An arginine on one of the target's strands is the most distinctive residue of this site, with a tyrosine right beside it and nonpolar side chains nearby. The target is a DUF4843 domain-containing protein from Odoribacteraceae, possibly just one domain of it, and the binder is a 114-residue nanobody. All structures and binding outcomes here are predictions from modeling, with nothing measured.

Target sequence: MKKILYLVIVVILLVRCDKYEMVQYDQGARINFVGDMNWANPGTFKEPYWSDDVELKYSFNFGINKQGEYLRYDTVQVGVKIMGDIANVPRKVALTTKSSEENVVNVLFPDAYYVDADTTSAVFRIVIERPAVRGTECLVELTFDYENSDFEEGLEERQVIELVIQDVVSKESWGVDDRTWEMYKDYFGTYSEAKARYVITQYGEQYGGTSFSGWFRNGYMLAMYYNMLFTDLETYKQACEEDPSKPTFIDENTGEWIEFPSQAK

Starting nanobody: QVQLVESGGGLVQVGGSLRLSCVVSGSIPDLPVMGWYRQAPGKRREMVADIIDDIITVYAGSVKGRFTISRDNAKKTSYLQMNNVKPEDTGVYYCRLESSGVYWGQGTQVTVSS

Folding the sequences together gives this model.
């Protein structure tokens, strides 16, 4: 009696385990974006640190980079982490984007990303192409393309990265208020975005992507730039006539080339 | 000091093929974006192709399907394979590098003859 009952119980448990194991083998792994400085430094960590307190958000302004008008791309590293079983084969991840019709930012992906065999995390590089229109501010949602991925949706709050992409050069972008600009008006004339872009393009590399506020704090450097600005601009305009590929700087206030005050008496 | 040197330009018949090369020399820690631009007589210099980290390529619509950009990171070299060339492909082709700065080569002439 007890031996027969014990055998029946063991057989039932084995059947349930087989049935349960088959259901597990049908389940896909789930994927999440991870954010914070851990995913920004993949080479220094064994795997990305998962933090619930970090916003899944990236911001970049093409307008205030030291390369000025010559910059075409920004590259971003995005981290992912897997929930579920580890696989002994590489698993595909596809990414996609959604943006408003008013803002056009082209985000570029390779044909495929992979989570390597025997791993639970990866870091992917995406490429953001500079918008064609200056003054652009754009919100792009970076998401998983589950149909073309070997993973299912993970945690609801970890499925979207917000990309805030700008190409803006304003007094606010430079950290300079209207009063500060008026103080230096005899050197730079009336503010225009085109003038700021010219200054960044011509001198940003030389002075380490110097903000306009950094320029104002150094009176010797400001006097040096004043003497250079007028002379260099005239030389640059001539160079643009000889090489149409050079960026041009049309003042939005006048519709003409930018101008700096001359030292003519 | 970073230098970019193009080679492989020359005369090519319509429908023919040509391969351009650009070698990057000098001290530079990273080569994220390499590209090819061209300038036809009387026109602006226009992007032809860019390659980012040897995994992402961007092409001008006028060359898509005919031209292929590639790179060899060990040699610090980018290549532009030009197939089925057309008269409108005539121009000076410039190598471009976007890294800690933006650098250009001297240009190489490509002339497509009928």
């Amino acid at each position: 009696m007890k031996k027969i009952l014990y055998l029946v119980i063991v057989v039932i448990l084995l059947v349930r385990c087989d049935k349960y194991e088959m259901v597990q083998y049908d389940q896909g792994a789930r994927i999440n974006f991870v954010g914070d400085m851990n995913w920004a430094n993949p080479g220094t960590f064994k795997e990305p640190y998962w933090s619930d307190d970090v916003e899944l958000k990236y911001s970049f302004n093409f307008g205030i980079n030291k390369q000025g008008e010559y910059l075409r791309y920004d590259t971003v590293q995005v981290g992912v982490k897997i929930m579920g079983d580890i696989a002994n084969v590489p698993r595909k991840v596809a990414l996609t984007t959604k943006s408003s019709e008013e803002n056009v930012v082209n985000v570029l992906f390779p044909d495929a990303y992979y989570v390597d065999a025997d791993t639970t995390s990866a870091v992917f590089r995406i490429v953001i192409e500079r918008p064609a229109v200056r003054g652009t501010e754009c919100l792009v949602e970076l998401t998983f393309d589950y149909e073309n991925s070997d993973f299912e949706e993970g945690l609801e709050e970890r499925q979207v990265i917000e990309l805030v992409i700008q190409d803006v050069v304003s007094k606010e972008s430079w950290g300079v208020d209207d009063r500060t600009w008026e103080m230096y008006k005899d050197y730079f004339g009336t503010y225009s975005e085109a003038k700021a872009r010219y200054v960044i393009t011509q001198y940003g590399e030389q002075y380490g992507g110097t903000s306009f506020s950094g320029w104002f704090r150094n009176g010797y450097m400001l006097a040096m730039y004043y003497n250079m600005l007028f002379t260099d601009l005239e030389t640059y305009k001539q160079a643009c006539e000889e090489d149409p590929s050079k960026p041009t700087f049309i003042d939005e206030n006048t519709g003409e080339w930018i101008e700096f005050p001359s030292q003519a008496k | 000091q970073v230098q970019l040197v193009e080679s492989g330009g020359g005369l090519v018949q319509v429908g023919g093929s040509l391969r351009l090369s650009c070698v990057v020399s000098g001290s530079i820690p990273d080569l994220p974006v390499m590209g090819w631009y061209r300038q036809a007589p009387g026109k602006r210099r226009e992007m032809v192709a860019d390659i980012i980290d040897d995994i992402i390529t961007v092409y001008a619509g006028s060359v898509k399907g005919r031209f292929t950009i590639s790179r060899d990171n060990a040699k610090k070299t980018s290549y532009l394979q030009m197939n089925n060339v057309k008269p409108e492909d005539t121009g000076v082709y410039y190598c471009r590098l976007e890294s800690s700065g933006v650098y250009w080569g001297q240009g190489t002439q490509v002339t497509v003859s009928s």

Numbering runs sequentially along each chain, without an antibody scheme. That arginine is the target's R72, and in the starting model it meets the binder's Y37, M47, D50 and R96. Its neighbor Y73 lies against the binder's V33, D50 and I52. CDR2 also reaches the target's R125, V127 and the L108 to P110 loop, while CDR3 follows the loop holding Q67, Y70 and L71. Edits are always to the binder, and each mutant is built on and compared with the baseline, meaning the best design so far.

R96W/G101W, both in CDR3, is predicted to be damaging. In the baseline, R96 hydrogen bonds to the backbone of the target's Y70 and rests against R72 despite their like charges, while G101 only grazes Q67 and E205. The mutant cannot be placed on the target with confidence. Two tryptophans may be too bulky here, but their effects cannot be separated.

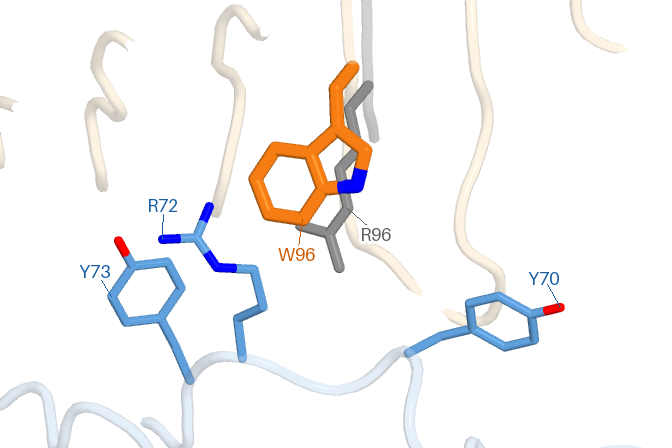
R96W near the target's Y70, R72 and Y73, with the old side chain in gray, the new one in orange and target residues in blue. Throughout, dashed lines are the polar contacts of just the one model drawn; the description keeps to bonds found in a majority of the models.

V33F/S100N underperforms in silico. V33 in CDR1 sits against the target's Y73, and S100 in CDR3 brushes Q67 and E205. Again there is no reliable bound model to inspect. A phenyl ring could crowd a spot that valine already fills, though the asparagine may also be responsible.

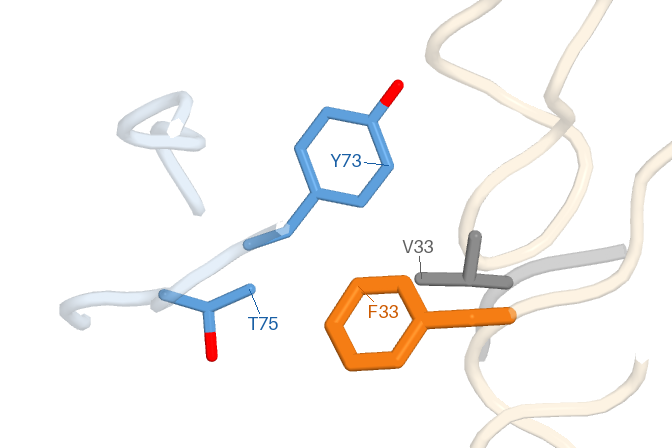
V33F with the target's Y73 and T75.

I56A/E98Q gives a large predicted gain. In CDR2, I56 touches the target's L108, F109, P110 and V127, whereas alanine keeps only L108. Its neighbors take up new contacts: the binder's I55 settles against R125 and V127, and D54 forms a salt bridge with R125. In CDR3, Q98 retains the glutamate's contact with L71 and its hydrogen bond to the R72 backbone, but drops the one to Y73. The binder's R96 also comes off R72.

The smaller residue may let CDR2 seat better, and a neutral amide may suit backbone partners better than a carboxylate, which is costly to strip of water. Neither edit can take the credit alone, and both enter the baseline.

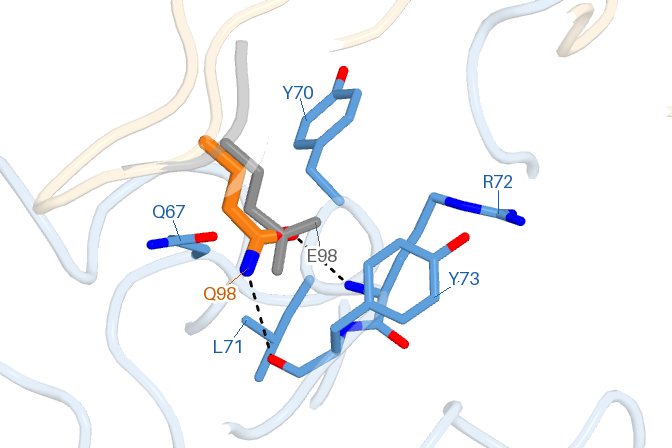
E98Q beside the target's Q67, Y70, L71, R72 and Y73.

P32F is computed to be favorable. The CDR1 proline has no lasting contact with the target, while phenylalanine reaches Y73 and T75. The likely benefit is that the ring covers strand surface the proline leaves unused, including the aromatic side chain of Y73. F32 is carried forward.

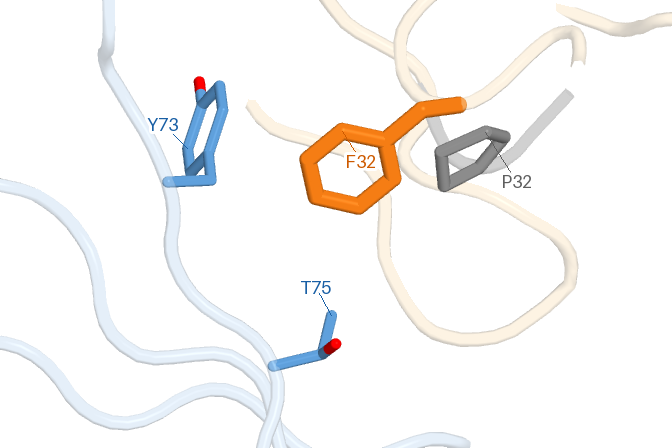
P32F next to the target's Y73 and T75.

D30S is predicted to be tolerated, with essentially no change. Neither aspartate nor serine at this CDR1 position engages the target steadily, so the charge seems to matter little to the interface. The baseline keeps D30.

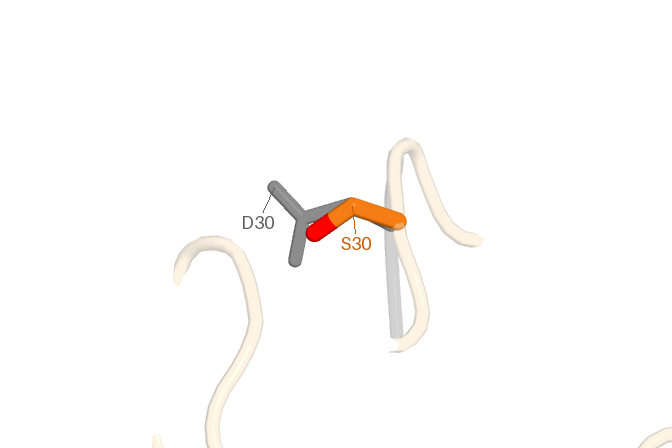
D30S, with no target residue close enough to draw.

With D54F, the result is a predicted loss. The CDR2 aspartate forms a salt bridge with the target's R125, and phenylalanine finds no stable partner in its place. The binder's D53 also stops lying against R125. An aromatic ring can stack on arginine, but this one does not, so the edit appears to give up a charge pair for nothing.

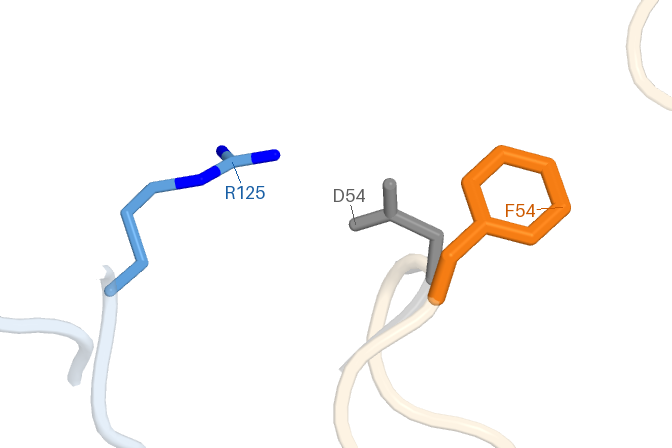
D54F and the target's R125.

A56W is computed to be unfavorable. Where alanine touches only the target's L108, tryptophan hydrogen bonds to the L108 backbone and spreads across L108, F109, P110, R125 and V127. The binder's I55 picks up P110, and its Q39 picks up P244. However, F32 leaves Y73, and both D53 and I55 lose their packing against R125. My reading is that the large ring makes its own contacts at the expense of its neighbors' fit, so A56 stays.

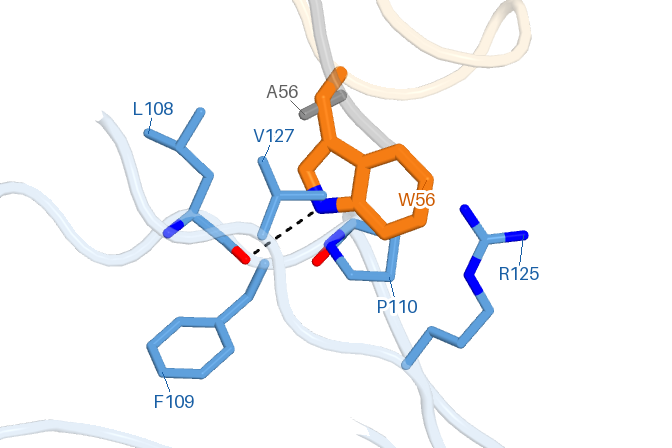
A56W among the target's L108, F109, P110, R125 and V127.

S99L brings a large predicted loss. Serine and leucine at this CDR3 position make the same backbone hydrogen bond to the target's Q67, so the contacts do not explain the result. Leucine might be left exposed or might disturb the loop, but that is speculation.

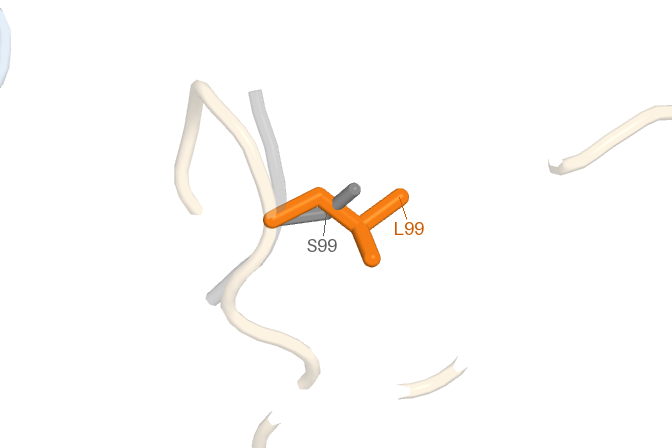
S99L, with no target residue near enough to be shown.

V58P outperforms the baseline in silico. Valine at this CDR2 position leans on the target's Y73, while proline only skims Y73 and L108. Elsewhere, the binder's F32 extends to V127, the backbone hydrogen bond to Q67 passes from S99 to S100, and D53 loses its packing on R125 while keeping the salt bridge. Proline restricts the backbone, so it may help by setting the shape of the binder here. P58 joins A56, Q98 and F32 in the baseline.

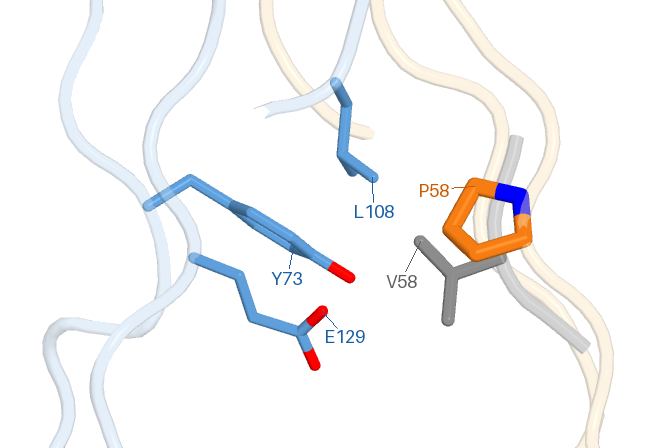
V58P with the target's Y73, L108 and E129.

D50S/D53G, both in CDR2, is predicted to be severely damaging. D50 forms a salt bridge with the target's R72 and both hydrogen bonds to and rests against Y73, whereas serine retains just a faint touch on Y73. Glycine at 53 gives up the salt bridge with R125. The binder's F32 also loses Y73 and V127, and Q98 loses its bond to the R72 backbone. Leaving both arginines without these acidic partners is a plausible cause, though this mutant cannot apportion the loss.

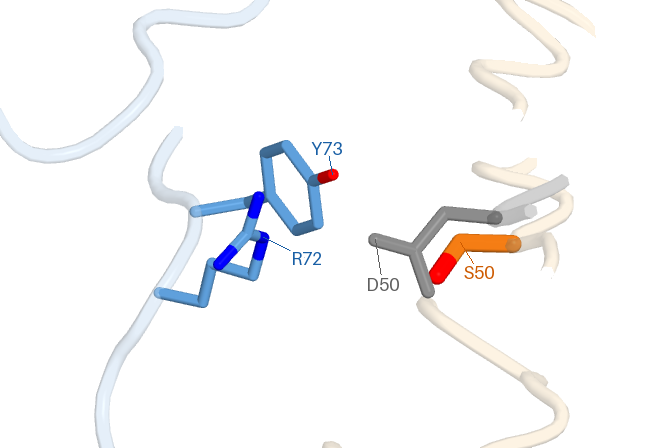
D50S facing the target's R72 and Y73.

F32P/Q98E, which restores two starting residues, underperforms by a wide margin in silico. Proline gives up the ring's contacts with the target's Y73, T75 and V127. Glutamate keeps L71 and the R72 backbone bond but lacks the Y73 backbone bond that Q98 makes in this baseline. The binder's D53 regains its packing against R125. The loss agrees with the earlier benefit of P32F alone, but leaves the separate worth of Q98 unsettled.

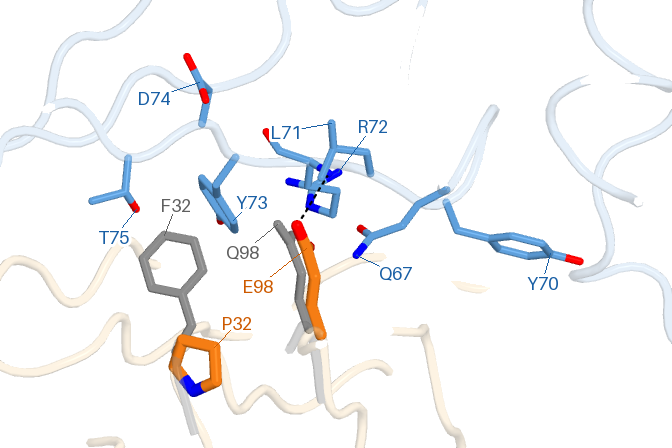
Q98E and F32P with the target's Q67, Y70, L71, R72, Y73, D74 and T75.

For D50F, the computed outcome is strongly unfavorable. Phenylalanine can replace neither the aspartate's salt bridge to the target's R72 nor its hydrogen bond to Y73, and no trustworthy bound arrangement emerges. The position probably needs a compact, negatively charged side chain, although lost charge and added bulk cannot be told apart here.

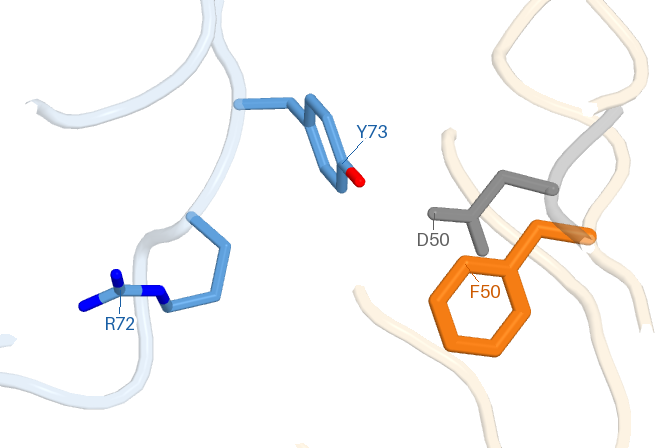
D50F beside the target's R72 and Y73.

D53G on its own produces a large predicted loss. The salt bridge with the target's R125 disappears, glycine makes no steady contact, and the binder's F32 slips off Y73. So this edit is costly even with D50 intact. The missing charge pair is the simplest explanation, and glycine's flexibility may also loosen CDR2.

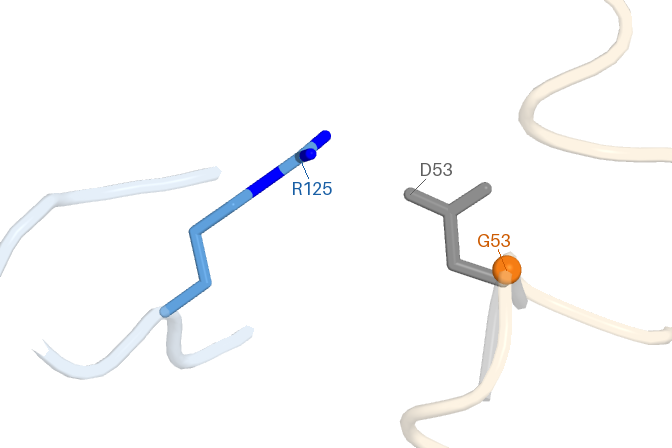
D53G and the target's R125.

F32M/G101L is predicted to be highly damaging. Methionine holds on to the target's T75 but misses Y73 and V127. In CDR3, glycine's glancing contact with Q67 gives way to leucine lying against E205, a poor chemical match for a nonpolar group. The binder's D54 gains a salt bridge with R125 and S99 a backbone bond to Q67, evidently without making up the difference. Either edit could drive the loss.

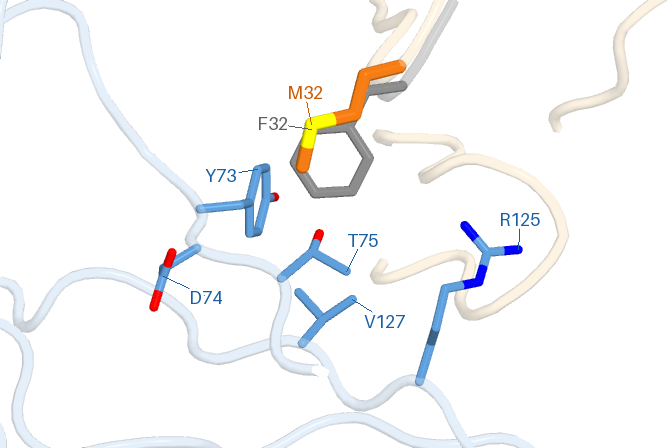
F32M with the target's Y73, D74, T75, R125 and V127.

F32V/D53E also falls far behind the baseline in silico. Valine makes none of the ring's contacts with the target's Y73, T75 and V127, while glutamate preserves the salt bridge with R125. The binder's Q98 loses its bond to the R72 backbone, and the Q67 bond moves from S100 back to S99. The missing ring is the more obvious suspect, but the longer acid could also shift CDR2, so E53 cannot be assumed harmless.

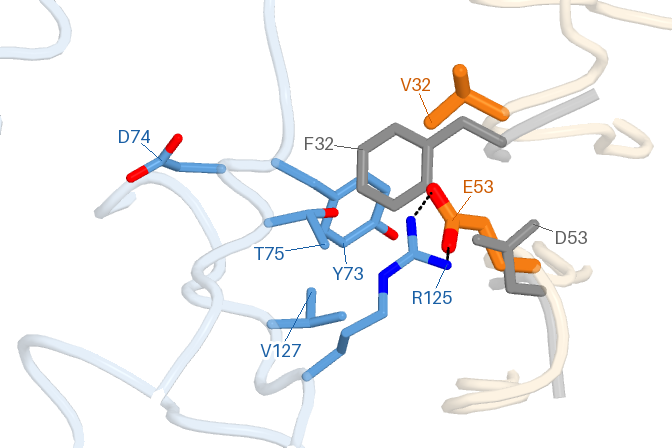
F32V and D53E near the target's Y73, D74, T75, R125 and V127.

Q98F leads to a large predicted loss. Phenylalanine still touches the target's L71 and adds Q67, but it cannot make glutamine's hydrogen bonds to the R72 and Y73 backbone. The binder's F32 loses Y73, S100 its bond to Q67, and V102 its contact with Y70. This position appears to need a polar group that can satisfy the backbone at the start of the target's strand.

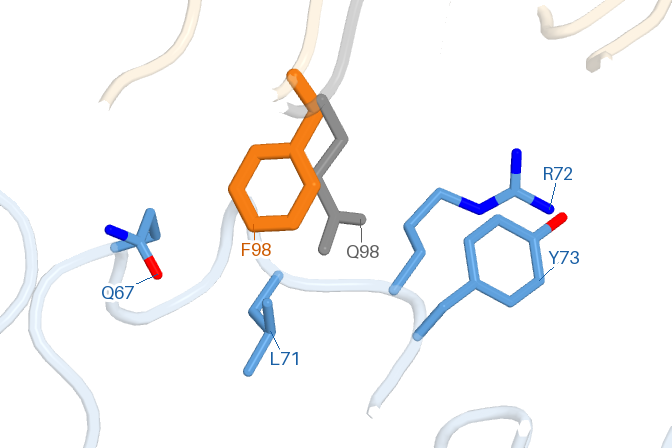
Q98F among the target's Q67, L71, R72 and Y73.

R96P is computed to be unfavorable. The hydrogen bond to the backbone of the target's Y70 goes, proline makes no stable contact, and the nanobody shifts on the target. The binder's L31 now meets R125, V33 meets V127 and R45 meets Y70, while F32 loses Y73, T75 and V127. R96 may help fix the binding orientation, though proline could also distort the base of CDR3.

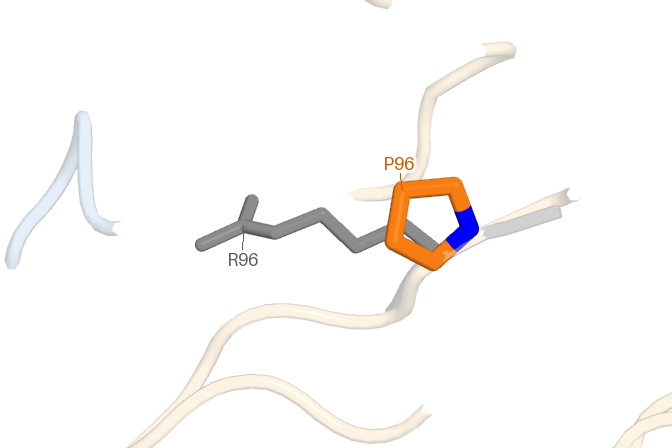
R96P with the old binder laid onto the new pose and no target residue close enough to draw.

The best design overall is the starting nanobody with P32F/I56A/V58P/E98Q. It is predicted to be far better than the start, and its interface is modeled with confidence.

Final sequence: QVQLVESGGGLVQVGGSLRLSCVVSGSIPDLFVMGWYRQAPGKRREMVADIIDDIATPYAGSVKGRFTISRDNAKKTSYLQMNNVKPEDTGVYYCRLQSSGVYWGQGTQVTVSS

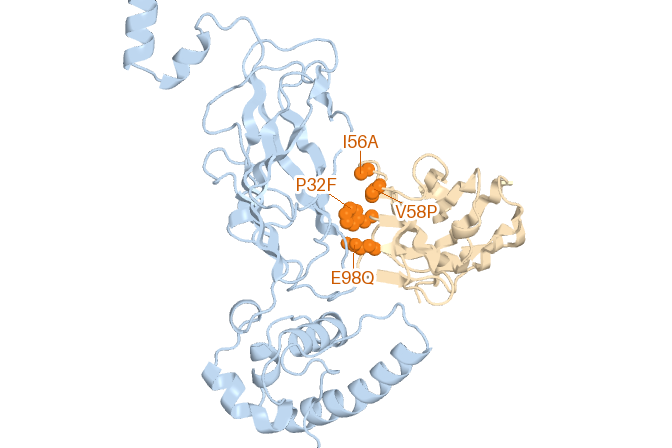
The whole final complex, with the target in pale blue, the binder in pale orange and side chains that differ from the start as orange spheres.

For this target, the predictions favor acidic partners for both arginines, with the binder's D50 at R72 and D53 at R125. D54 is also preferred over phenylalanine, although its salt bridge comes and goes. They favor an aromatic ring at 32 covering the target's Y73, T75 and V127, a polar side chain such as glutamine at 98 for the R72 and Y73 backbone, and R96 for the Y70 backbone. In CDR2, the preferred combination is a small residue at 56 and proline at 58, with I52 and I55 providing nonpolar contact.

The binder's Y37 and M47 at R72, R45 at D243 and S245, and V102 at Y70 complete the main contacts, but like I52 and I55 they are never varied. The predictions argue against removing the CDR2 acids, against bulky hydrophobic residues at 50, 56, 98 and 99, and against proline at 96. Enlarging 33, 100 or 101 is suspect too, though the evidence comes only from paired edits.